A nanobody against a Nudix hydrolase domain

The site on this Nudix hydrolase domain-containing protein poses a problem of mixed chemistry. Its strands, loops and short helices present aromatic and aliphatic side chains among arginines and exposed backbone. A binder must cover the nonpolar surface without stripping water from polar groups that it cannot supply with new partners.

Target sequence: MKAHKDKALVYCVEAGRLLVFRHVDYSFEEVGIQVPGGSVRSGETPEAAALRELCEETGHDTFVIERELGSDTYDITPYRAEIQNRHFYLARPTAPLPARWFAEEAHDGTAPPTRLEFFWIPLTQGHVLQSGQGALLGAID

Starting nanobody: QVQLVESGGGLVQAGGSLRLSCAASGSDDGITWMGWYRQAPGKQRELVAAIILDDIIIYADSVKGRFTLSRDNAKNTVYLQMNSLKPEDTAVYYCNVIDRYNYWGQGTQVTVSS

Modelled complex:
């Protein structure tokens, strides 16, 4: 029986472009390009998780969540025996962001941080995103 | 503010080759996406090829093996080498560059005669 997890994913959009990241230490073929997001904590709404993950992962706190776009279920097997209930949010920056920057994703304190590189791609190119993360890009407009 | 200079389009017979270039200048923030789209009459604009960051190259399935994208990082210029051209490659080709903002070239016509 597979675990079920609630995840929040964020489309942060500005001027026709989408904020994404790669893992610095992994190839595109291994992990691809992803949008910010993570697990919804106990007692946390998916919207609160979306904003928290966006801020923690990017290292910036200059964002607002504009609206929920919808949700989708995704089976992430074989990476894990897990079904994800994905909640998608539209966000925008409230202050200028760099064209690209490095950040670290902290773990539970027992593994080294994962090094991330944030950058922008055209909003219309959701097919480059890993693991079906582009599923609700069409809902943006 | 980024300025784009596109060149290299034209008329060519089927089976021929063309090389497009797009030079981007004026970016202070570092460019993370450079690529080419095309739009044929009555069709939607579609991605042809792009370089993401400095080393991830993606191609549309319809051009794989025929088109090669390369980048001169010192000049912020991308080149699209188009070989084995077919009439269905006829379109306006647009350069697209992203740093902090999303920039589009004015387009260059590529016409492939049978």

All structures and binding effects described here are computed, and none has been measured. Residues are numbered sequentially along each chain, not by an antibody scheme.

In the starting model, the binder's CDR1 lies against target residues 99 to 100 and 119 to 125. CDR2 reaches the target's Phe28, Phe119 and nearby charged residues, while CDR3 meets its Arg17 and residues 120 to 122. Each step mutates the binder and is compared with the baseline, the best design up to that point.

Step 1. The variant with Ile52 to Val and Leu53 to Pro is predicted to bind worse and is dropped. In the baseline, both CDR2 residues rest on the target's Phe119, with Ile52 also reaching its Ile33, and Leu53 its Arg22 and Glu117. The variant has no reliable pose. Valine offers less surface and proline restricts the backbone, so either could upset this loop.

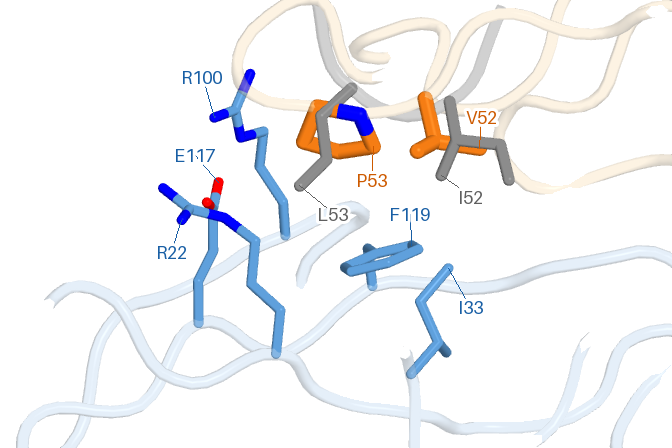
Ile52 to Val and Leu53 to Pro near target Arg22, Ile33, Arg100, Glu117 and Phe119, with old side chains gray, new ones orange and target residues blue. Throughout, dashed lines are the polar contacts of just the one model drawn; the description keeps to bonds found in a majority of the models.

Step 2. With Asp29 to Tyr and Ile52 to Tyr, the binder's predicted hold loosens. Asp29, in CDR1, originally lies against the target's Ala99, but the variant cannot be placed with confidence. A tyrosine ring may be too bulky for the space that Ile52 fills beside the target's Phe119, although the two mutations cannot be separated.

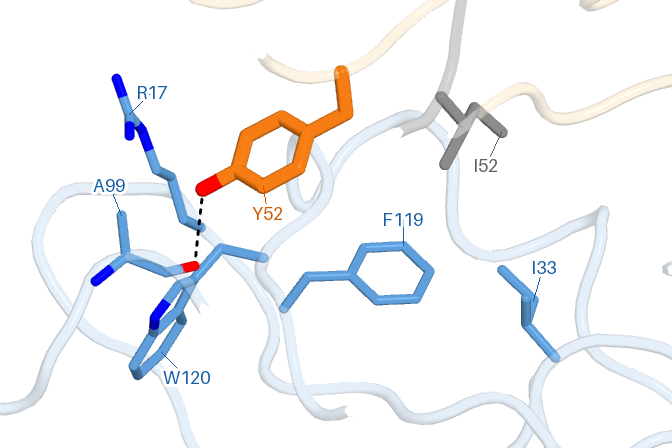
Ile52 to Tyr, shown with target Arg17, Ile33, Ala99, Phe119 and Trp120.

Step 3. For Thr32 to Ile, the computed verdict is inconsequential, and the baseline stays. Threonine, in CDR1, contacts the target's Arg100 and Phe119 and hydrogen-bonds to its Trp120 backbone. Isoleucine lacks the hydroxyl and only grazes these residues. The pose shifts: the binder's Tyr37 and Leu47 lose their packing on target Gln125, while CDR2 gains contacts, including a salt bridge from Asp55 to target Arg22. Gains and losses appear to cancel.

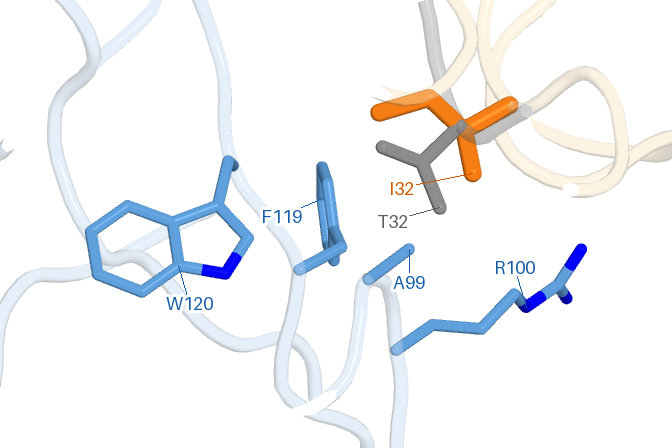
Thr32 to Ile, shown with target Ala99, Arg100, Phe119 and Trp120.

Step 4. Ile52 to Arg with Asp99 to Ala gives a predicted loss of affinity. No dependable pose emerges. The backbone of Asp99, in CDR3, bonds to the target's Arg17 in the baseline, and alanine could in principle do the same. Placing a charge against the target's Ile33 and Phe119 is a plausible cost, but so is losing the acid at 99.

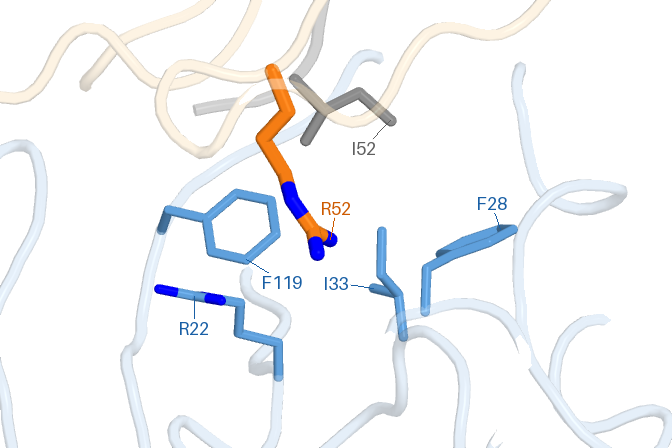
Ile52 to Arg, with the variant laid onto the earlier pose, near target Arg22, Phe28, Ile33 and Phe119.

Step 5. Next to the baseline, the variant with Asp29 to Trp and Tyr101 to Arg is predicted to bind far better, and both mutations are carried forward. Where aspartate meets only the target's Ala99, tryptophan spreads across its Arg17, Pro98, Ala99 and Trp120 and hydrogen-bonds to its Leu97 backbone. An indole suits such a place, combining a broad nonpolar face with a donor NH. Position 101, in CDR3, remains marginal, while the binder's Leu53 gains contact with target Arg100, and Ile58 with target Phe28. The contacts point to tryptophan, though this step does not isolate it.

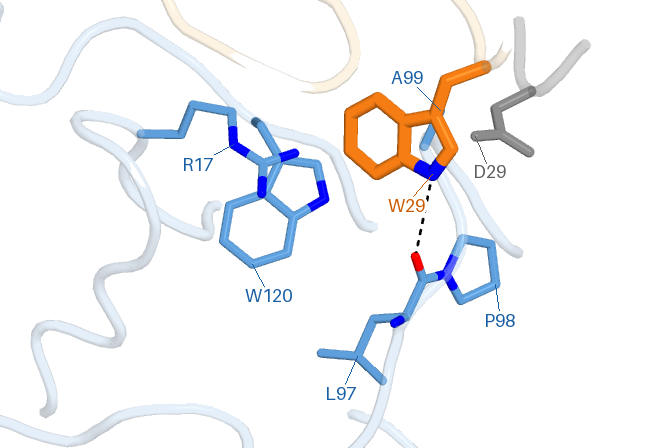
Asp29 to Trp, shown with target Arg17, Leu97, Pro98, Ala99 and Trp120.

Step 6. The Asn102 to Leu variant is predicted to bind better and becomes the baseline. Asparagine, in CDR3, only brushes the target's Ala15, Gly16, Arg17 and Pro122. Leucine settles against Pro122. A proline ring offers hydrocarbon and no hydrogen-bond donor, so it is probably better matched by an aliphatic side chain than by an amide.

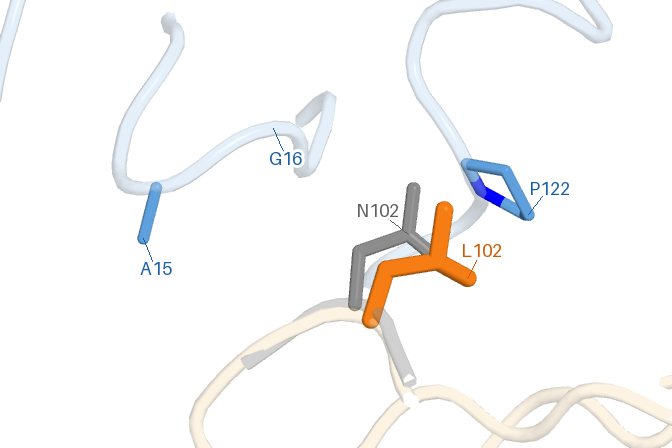
Asn102 to Leu, shown with target Ala15, Gly16 and Pro122.

Step 7. With Ile52 to Leu, the predicted hold is essentially unchanged, and isoleucine stays. Leucine keeps the contact with the target's Phe119 and gives up the one with its Ile33. This suggests that covering the aromatic ring with an aliphatic group of this size matters more than where the side chain branches.

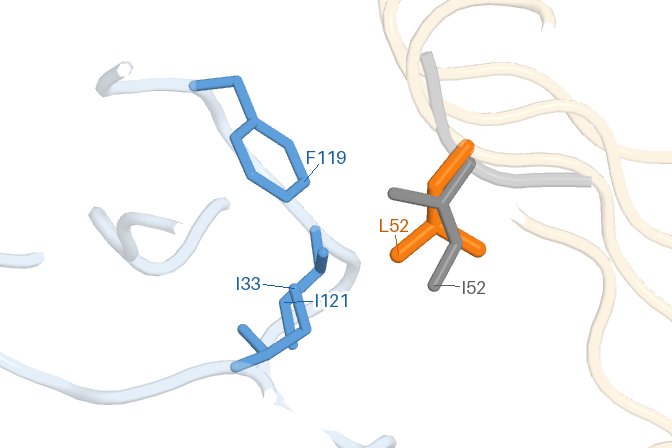
Ile52 to Leu, shown with target Ile33, Phe119 and Ile121.

Step 8. For Leu53 to Met, the computed verdict is detrimental. Methionine retains leucine's contacts with the target's Arg22, Arg100 and Phe119 and adds its Glu117, while the binder's Asp55 pairs with that Arg22. However, the binder's Trp29 loses its hydrogen bond to the target's Leu97. That loss, or the cost of ordering a more flexible side chain, may outweigh the added contacts.

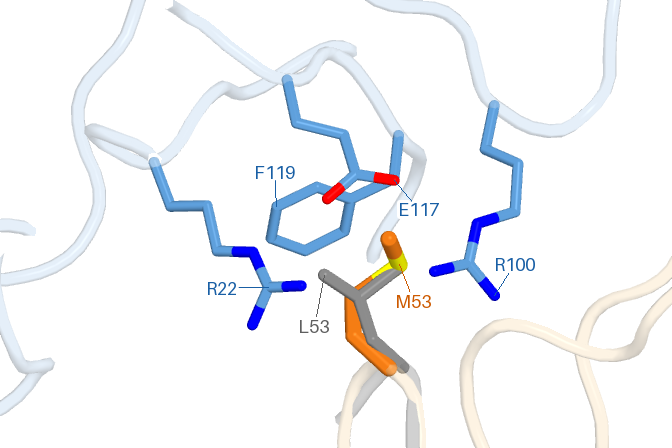
Leu53 to Met, shown with target Arg22, Arg100, Glu117 and Phe119.

Step 9. Ile56 to Asn with Asn96 to Gly gives a large predicted loss of affinity. Ile56, in CDR2, covers the target's Phe28, whereas Asn96, in CDR3, scarcely reaches its Pro122. Neither replacement keeps a stable contact, and the binder adopts a different pose. An amide is a poor partner for a phenyl ring, and glycine may loosen the base of CDR3; either could contribute.

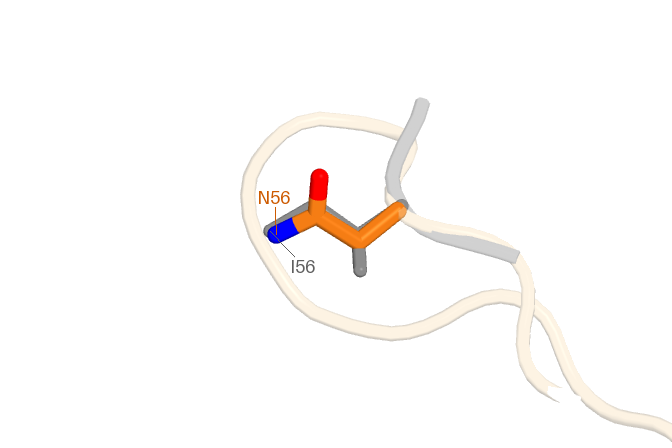
Ile56 to Asn, with the old binder laid onto the new pose and no target residue near enough to draw.

Step 10. Next to the baseline, the Arg101 to Lys variant is predicted to bind about equally well, so arginine is retained. Both side chains sit at the edge of the interface, just brushing the target's Ala15 and Arg17. The guanidinium group evidently provides nothing here that an amine cannot.

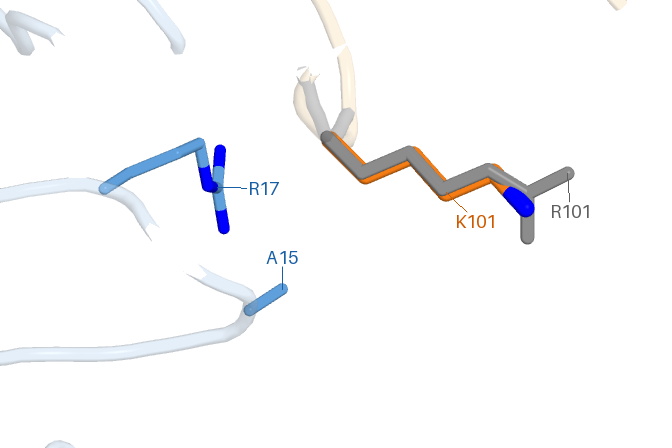
Arg101 to Lys, shown with target Ala15 and Arg17.

Step 11. The variant with Gly30 to Glu and Ile56 to Leu is predicted to bind worse and is set aside. Glycine, in CDR1, hardly meets the target, whereas glutamate forms a salt bridge with its Arg100. Leucine stays on target Phe28, and the binder's Leu102 gains a backbone bond to target Ala15. Yet Trp29 loses its hold on the target's Leu97 and Trp120, and Thr32 leaves the target's Phe119. The new bonds may come at the price of a less well seated CDR1.

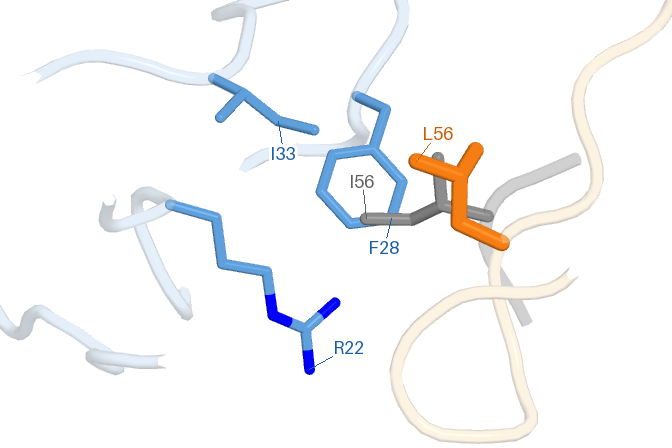
Ile56 to Leu, shown with target Arg22, Phe28 and Ile33.

Step 12. With Ile56 to Thr and Ile58 to Phe, the predicted hold loosens greatly. Threonine still meets the target's Phe28, but phenylalanine abandons the contacts that Ile58, also in CDR2, makes with target Phe28 and Val128, merely skimming His127. The binder's Trp29 also parts from the target's Arg17, Leu97 and Trp120. A poor fit in CDR2 may thus disturb a distant part of the interface.

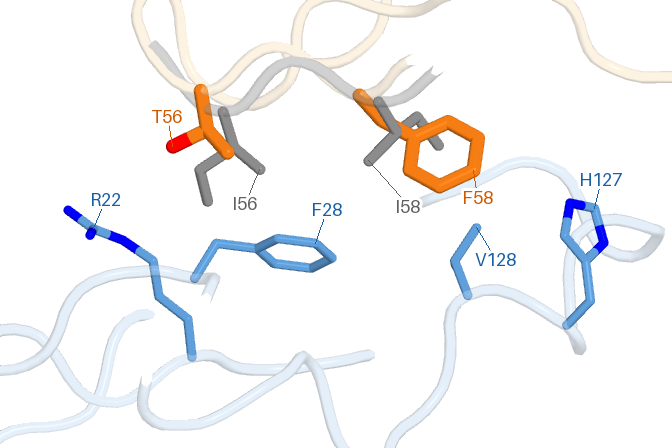
Ile56 to Thr and Ile58 to Phe, shown with target Arg22, Phe28, His127 and Val128.

Step 13. For Asp54 to Ser with Asp99 to Ser, the computed verdict is unfavorable. Serine at 99 preserves the backbone bond to the target's Arg17. Serine at 54, in CDR2, cannot replace the salt bridge to target Arg100 and makes no lasting contact. The binder's Trp29 also loses the target's Arg17, Leu97 and Pro98. The missing ion pair is a likely cause, although two acids are removed together.

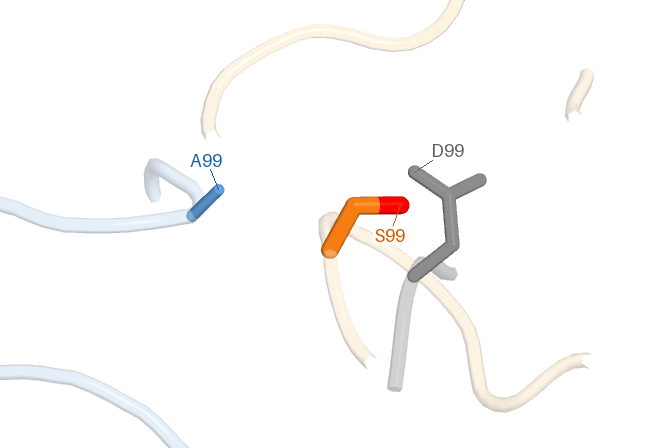
Asp99 to Ser in the binder, shown with target Ala99.

Step 14. Arg101 to Leu gives a predicted loss of affinity. Leucine touches the target's Ala15 and Arg17 as lightly as arginine does, so local contacts do not explain the result. Elsewhere, the binder's Trp29 loses the target's Arg17, Leu97 and Trp120. This edge position may suit a polar group better than a purely nonpolar one.

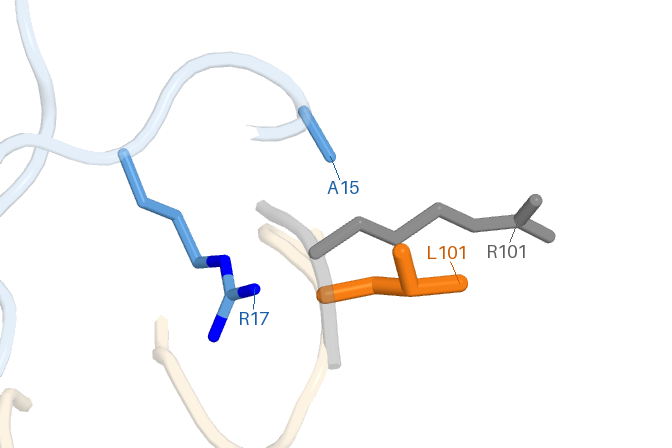
Arg101 to Leu, shown with target Ala15 and Arg17.

Step 15. Next to the baseline, the variant with Ile98 to Val and Arg101 to Ser is predicted to bind better, and both mutations are kept. Valine, in CDR3, maintains isoleucine's contacts with the target's Arg17, Trp120, Ile121 and Pro122. Serine makes a hydrogen bond to the target's Ala15 backbone, which arginine only brushes. A short polar side chain may be easier to fix in place, but the gain belongs to the pair.

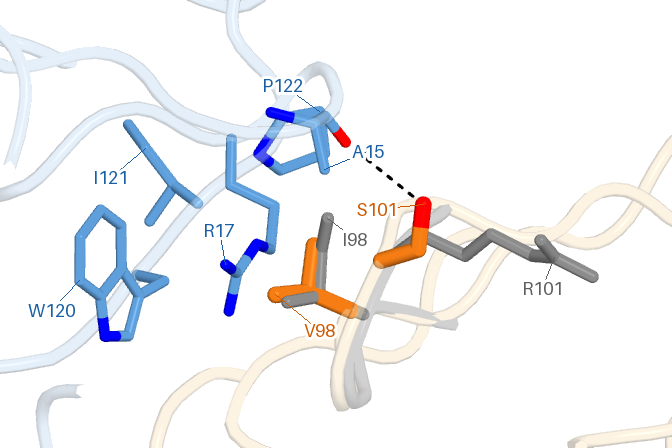
Ile98 to Val and Arg101 to Ser, shown with target Ala15, Arg17, Trp120, Ile121 and Pro122.

Step 16. The Trp29 to Asp variant is predicted to bind worse and is discarded. Restoring aspartate removes the indole's packing and its bond to the target's Leu97, leaving only a faint contact with target Arg100. The binder's Ser101 also loses its bond to target Ala15. This single mutation isolates the value of tryptophan, which appears to steady contacts beyond its own.

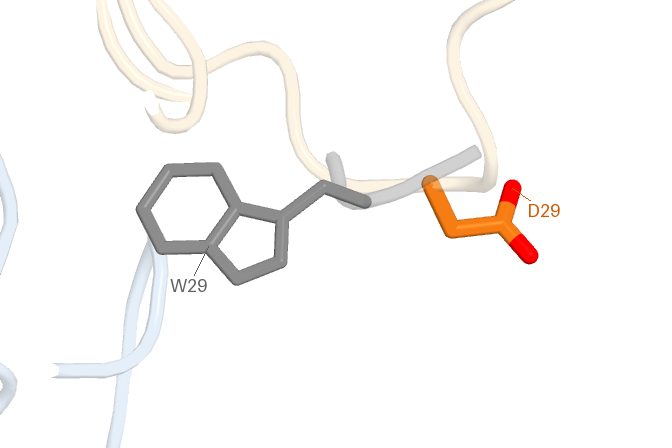
Trp29 to Asp, with the old binder laid onto the new pose and no target residue near enough to draw.

Step 17. With Trp29 to Asp and Val98 to Ala, the predicted hold loosens greatly. Aspartate retains only the target's Ala99. Alanine barely reaches target Arg17 and leaves the Trp120, Ile121 and Pro122 that valine covers. The loss exceeds that of step 16, suggesting that a methyl group is too small for position 98.

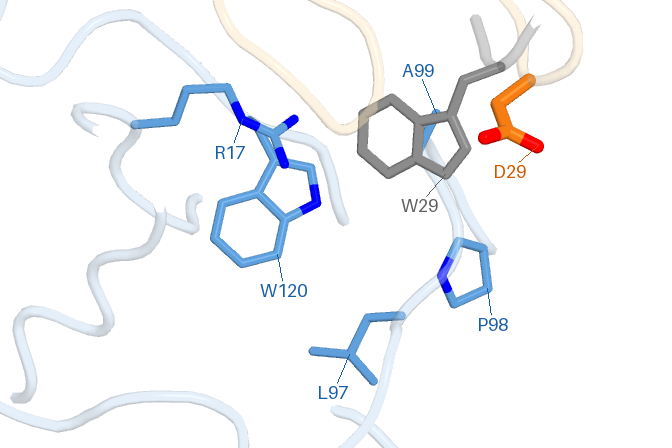
Trp29 to Asp, shown with target Arg17, Leu97, Pro98, Ala99 and Trp120.

The best design is the baseline from step 15, carrying Asp29 to Trp, Ile98 to Val, Tyr101 to Ser and Asn102 to Leu. It is predicted to bind far better than the starting nanobody, and its interface is modelled with confidence.

Final sequence: QVQLVESGGGLVQAGGSLRLSCAASGSDWGITWMGWYRQAPGKQRELVAAIILDDIIIYADSVKGRFTLSRDNAKNTVYLQMNSLKPEDTAVYYCNVVDRSLYWGQGTQVTVSS

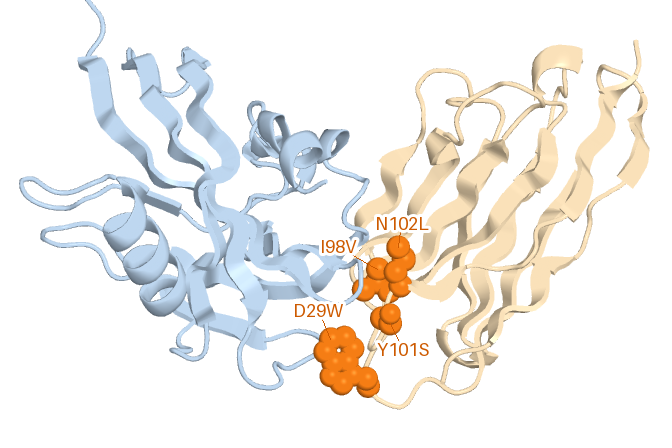
The final complex, with the target pale blue, the binder pale orange and the side chains that differ from the start as orange spheres.

The predictions favor tryptophan at binder position 29, lying across the target's Arg17, Pro98, Ala99 and Trp120 and bonding to its Leu97 backbone. They favor aliphatic side chains on the other nonpolar patches: valine or isoleucine at 98 over target residues 120 to 122, leucine at 102 on Pro122, isoleucine or leucine at 52 and leucine at 53 on Phe119, and isoleucines at 56 and 58 on Phe28.

Polar contacts complete the preferred arrangement. The binder's Asp54 pairs with target Arg100, its backbone at 99 and 100 bonds to target Arg17, and its Ser101 bonds to target Ala15. Its Trp33 and Tyr37 meet target Gln125 throughout the gain from start to finish, but their importance is untested.

The predictions disfavor aspartate at binder position 29, methionine at 53, alanine at 98 and leucine at 101. On the weaker evidence of paired mutations, they also disfavor bulk or charge at 52, proline at 53, polar residues at 56, phenylalanine at 58 and removal of the acid at 54. Above all, they favor keeping Trp29 seated, since every variant seen to lose its backbone hydrogen bond is predicted to bind worse, even when it gains a salt bridge elsewhere.